The target is an AIG2 family protein from Alicyclobacillus, possibly a single domain of it.

Target sequence: MIYFAYGSCMNERDFRRTCPAAHMLCEDAILFGHRLAFNGYSAHRNGGVANIVPARGHTVHGVLWWVPDREVKRLDRREGAPHVYRRLFVFVRCAGEWEEAETYVLVHPLPYEIAPSDEYARIILGGIVNPTYRRRVEQHIARLREEDIHGTAITA

Starting nanobody (VHH) binder, numbered sequentially along the chain: QVQLQESGGGLVQAGGSLRLSCAKSGRTDGISTSGWFRQAPGKEREFVAAIRKKDDRTNYADSVKGRFTILRDKGMNTAYLQMNSLEPEDTAVYYCAAYDRKLNGAPSKQFWGQGTQVTVSS

All structures and binding outcomes here were computed, and none has been measured.

## Design 1: R52->L

Swapping the binder's R52->L was predicted to bring a large loss of binding. This CDR2 arginine had rested against the target's F89 and E100 and formed salt bridges with E100 and E102. The leucine variant could not be placed reliably, probably because a short, neutral side chain cannot pair with those acids. The starting design remained the running best.

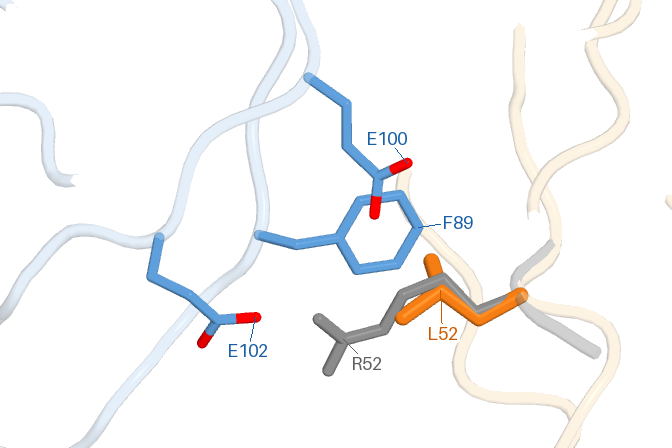
R52->L laid onto the earlier design's pose near target F89, E100 and E102, with the old side chain gray, the new one orange and target residues blue. These views use one predicted model apiece and draw its polar contacts as dashes; only those that persist from model to model count as bonds in the text.

## Design 2: P107->L

The P107->L variant outperformed the running best in predicted binding. The CDR3 proline had made no consistent contact, whereas leucine reached the target's L25 and E99. Added nonpolar contact plausibly outweighed the loss of a contact between binder D62 and target P54. The swap was carried forward.

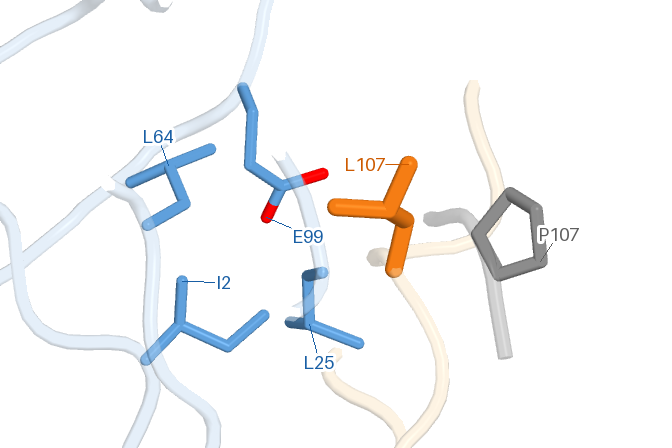
P107->L with target I2, L25, L64 and E99.

## Design 3: N59->Y

For N59->Y, the model expected binding to fall sharply. The CDR2 asparagine had lain against the target's F89 and hydrogen-bonded to its backbone. With tyrosine, no dependable complex emerged, suggesting that the bulky ring could neither fit nor reproduce that bond. N59 was kept.

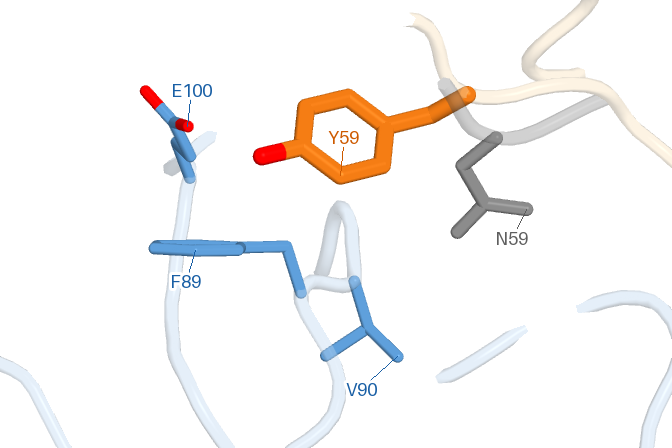
N59->Y with target F89, V90 and E100.

## Design 4: Q110->K

The computed verdict on Q110->K was that it stabilized binding. In CDR3, glutamine's hydrogen bond to the backbone of target W98 gave way to a salt bridge with target E99, a sensible pairing on this acidic strand. The binder's R45 backbone also bonded to W98 and its Y99 met target E99, although its R52 lost the bridge to E100. This became the running best.

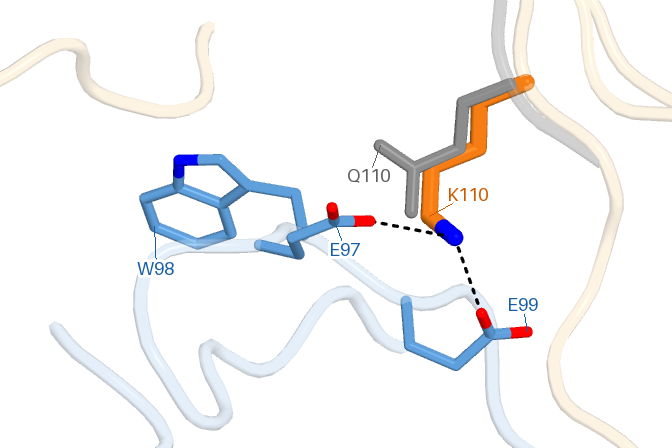
Q110->K with target E97, W98 and E99.

## Design 5: Y99->K

Giving the binder Y99->K led to a severe predicted loss of binding. Its CDR3 tyrosine had touched the target's F91, W98, E99 and E100 and hydrogen-bonded to the W98 backbone. Lysine left the binding mode uncertain. Despite the nearby acids, a positive charge apparently could not replace an aromatic ring, and the swap was dropped.

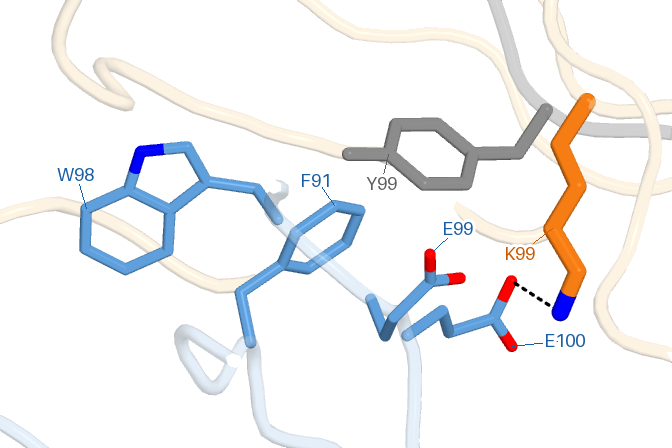
Y99->K with target F91, W98, E99 and E100.

## Design 6: L107->V

The L107->V variant's modelled binding fell far short of the running best. Leucine had reached the target's L25 and E99, but valine, still hydrophobic yet shorter, held no lasting contact. Binder A106 gained target W66 as N104 lost it, and binder Y99 lost target W98 and E99. Reach seemed to matter, and leucine stayed.

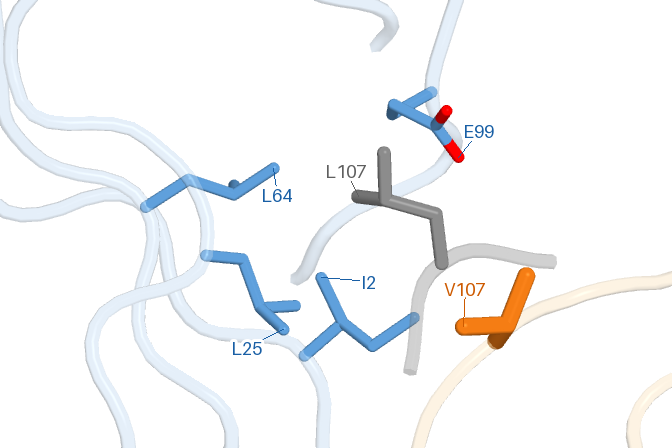
L107->V with target I2, L25, L64 and E99.

## Design 7: S108->N

For S108->N, binding was expected to rise. The CDR3 serine had hydrogen-bonded to target E99 through both backbone and side chain, while the longer asparagine bonded to E100 instead. Binder K110 settled against target E99, W112 against W98 and D62 against P54, while F47 lost W98 and N104 lost W66. The benefit may have come from the new bond or from these shifts. The swap joined the running best.

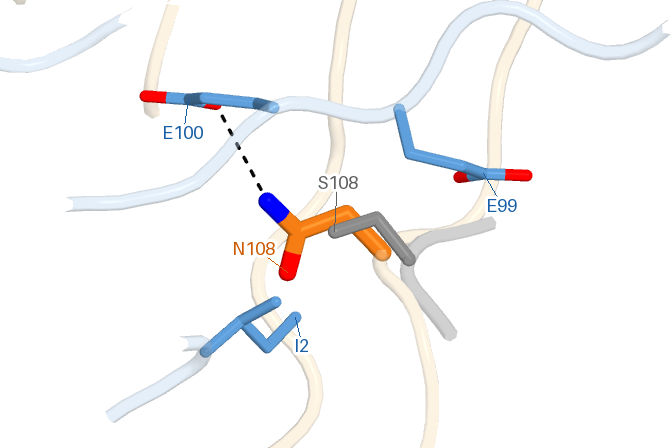
S108->N with target I2, E99 and E100.

## Design 8: N59->G

N59->G was computed to destabilize binding. Glycine gave up the hydrogen bond to the backbone of target F89 and only grazed that residue. Binder R57 gained a bond to the target's R87 backbone but came near the like-charged R86, and D62 lost P54. Together with the tyrosine result, this suggested a need for a compact, hydrogen-bonding side chain. Asparagine was retained.

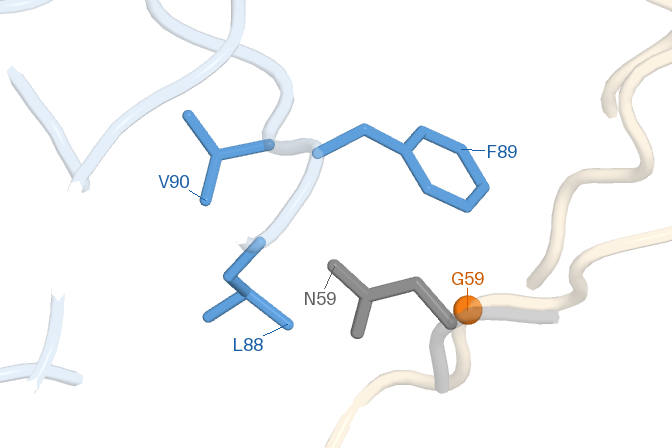
N59->G with target L88, F89 and V90.

## Design 9: N108->Q

With N108->Q, the prediction was essentially no change in binding. Glutamine preserved the hydrogen bond to target E100 and also leaned against that residue. Binder N104 regained target W66, while K110 lost its close fit against E99. Either amide seemed adequate, and the running best kept asparagine.

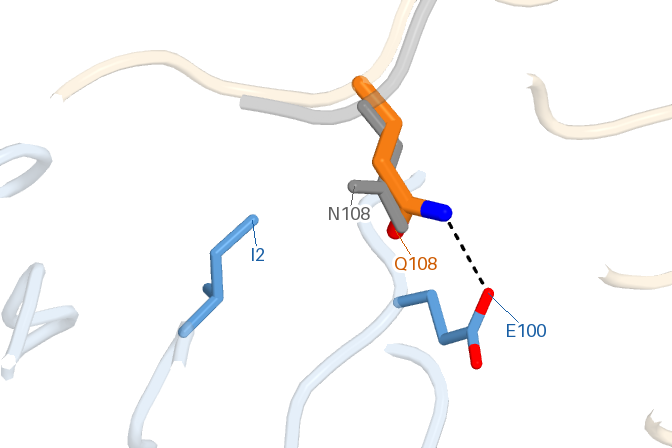
N108->Q with target I2 and E100.

## Design 10: Y99->F

The Y99->F variant roughly matched the running best in predicted binding. Phenylalanine kept the contact with target F91 but lost tyrosine's others, including the bond to the W98 backbone. Binder N108 rearranged its bonding around target E99 and E100, perhaps compensating, and L107 lost I2. Given the lysine result, the ring appeared more important than the hydroxyl. Tyrosine stayed.

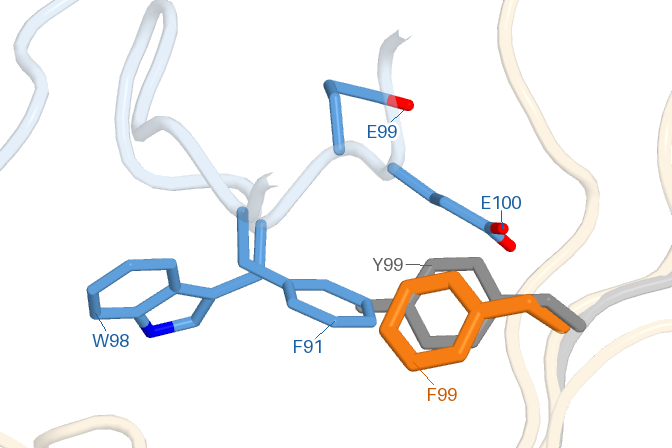
Y99->F with target F91, W98, E99 and E100.

## Design 11: L107->P

For L107->P, a return to the starting residue, the model expected a steep drop in binding. Leucine by then touched the target's I2, L25 and E99, whereas proline merely brushed I2 and E99. Binder N108 lost its bond to E100 and K110 fitted less closely against E99, despite new contacts at F47 and R57. Leucine may therefore also have steadied its CDR3 neighbors, and it was kept.

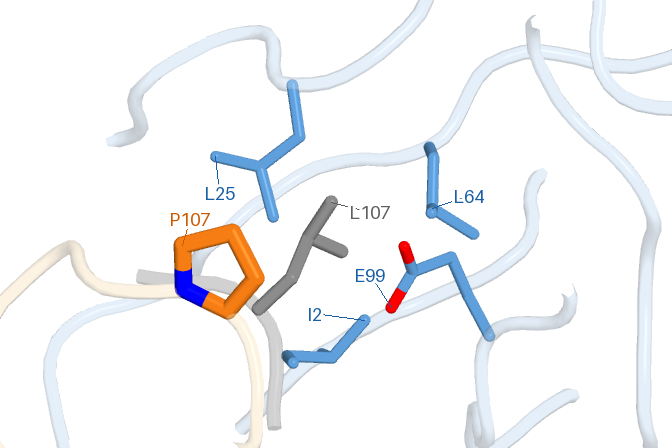
L107->P with target I2, L25, L64 and E99.

## Design 12: K110->Y

The predicted verdict on K110->Y was strong destabilization. Lysine had lain along the target's E97 and E99, forming a salt bridge with the latter. Tyrosine touched F91, W98 and E99 but carried no charge, and binder Y99 lost its hold on target W98 and E99. The new ring may have competed with Y99 while sacrificing the charge pair. The swap was discarded.

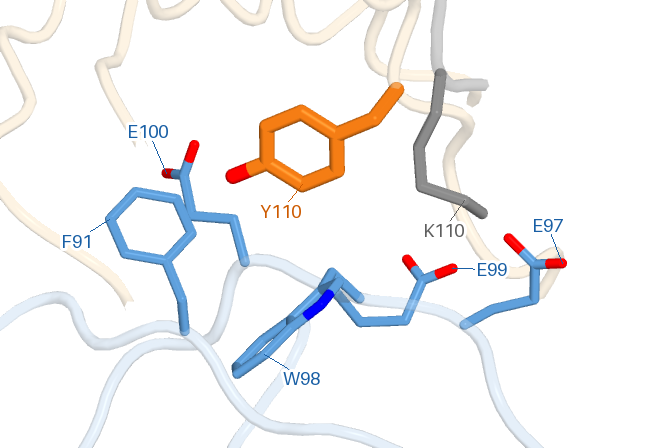
K110->Y with target F91, E97, W98, E99 and E100.

## Design 13: A106->E

Introducing A106->E left predicted binding about where it was. At this CDR3 position, alanine and glutamate alike only skimmed the target's I2 and W66, so the added charge probably had little to interact with. The running best was unchanged.

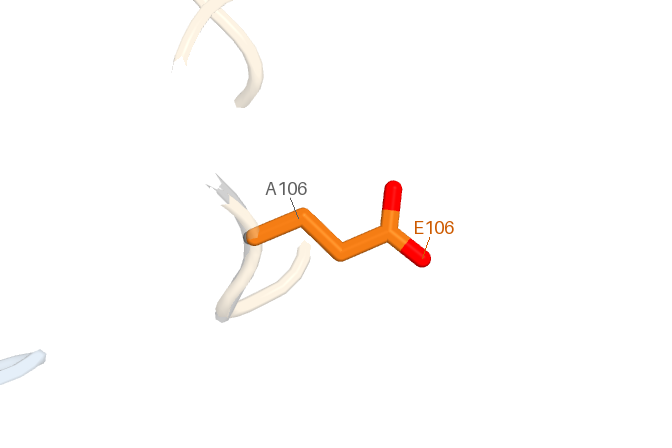
A106->E, with no target residue near enough to be drawn.

## Design 14: A50->I

The A50->I variant greatly underperformed the running best in computed binding. The CDR2 alanine had nestled against the target's F89 and F91, and isoleucine yielded no trustworthy arrangement of the complex. Hydrophobic chemistry suits those rings, so the likely problem was lack of room for a branched side chain. Alanine remained.

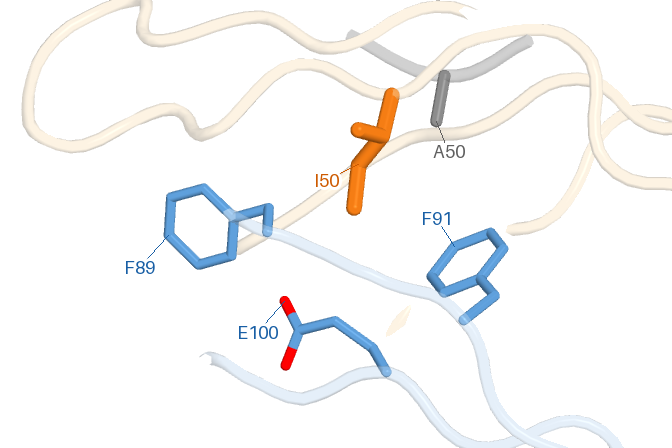
A50->I with target F89, F91 and E100.

## Design 15: L107->Y

For L107->Y, binding was expected to fall substantially. Tyrosine kept leucine's contact with target L25 but lost I2 and E99. Binder N108 shifted its bond to the E100 backbone, and K110 gained a salt bridge with E97 but lay less closely against E97 and E99. With valine and proline also disfavored, the site seemed to prefer leucine's particular length and shape. The swap was not adopted.

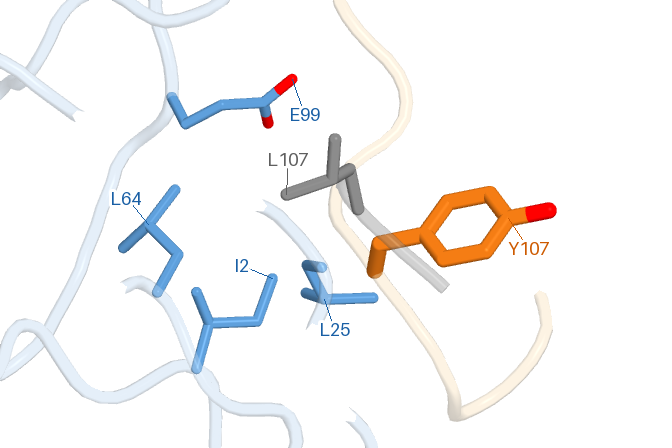
L107->Y with target I2, L25, L64 and E99.

## The final design and what the target wants

The best overall was design 7, carrying P107->L/S108->N/Q110->K. It was predicted to bind far better than the starting nanobody, with a confidently modelled interface.

Final sequence: QVQLQESGGGLVQAGGSLRLSCAKSGRTDGISTSGWFRQAPGKEREFVAAIRKKDDRTNYADSVKGRFTILRDKGMNTAYLQMNSLEPEDTAVYYCAAYDRKLNGALNKKFWGQGTQVTVSS

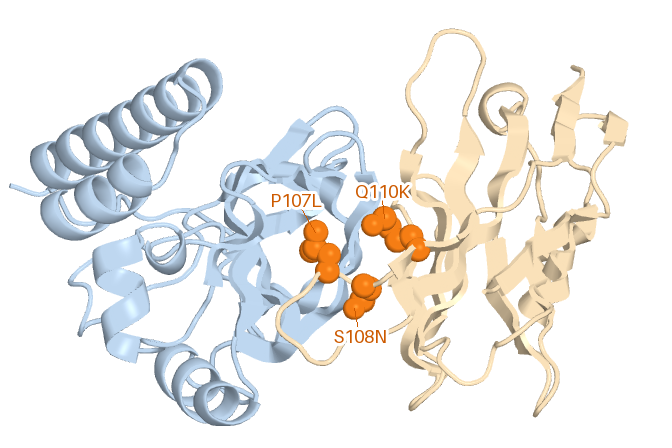
The whole final complex, with the target pale blue, the binder pale orange and side chains that differ from the start as orange spheres.

The predictions favored a binder that covered the target's aromatic strand residues F89, F91 and W98 and met the adjoining glutamates with charged or polar partners. On the binder, that meant a small A50, an aromatic tyrosine or phenylalanine at 99, and a compact N59 bonded to the target's F89 backbone. Framework residues F37, F47 and W112 also covered the aromatic patch, and E44 paired with target R93, though no swap tested them.

For the acidic side, the predictions favored binder R52 paired with target E102, K110 paired with E99, and asparagine or glutamine at 108 bonded to E100. Leucine at 107 best suited the patch around target I2 and L25, while position 106 tolerated glutamate without benefit.

The modelled outcomes argued against extra bulk at binder position 50, tyrosine or glycine at 59, lysine at 99, and valine, proline or tyrosine at 107. They also disfavored trading the positive charge at 52 or 110 for a hydrophobic side chain.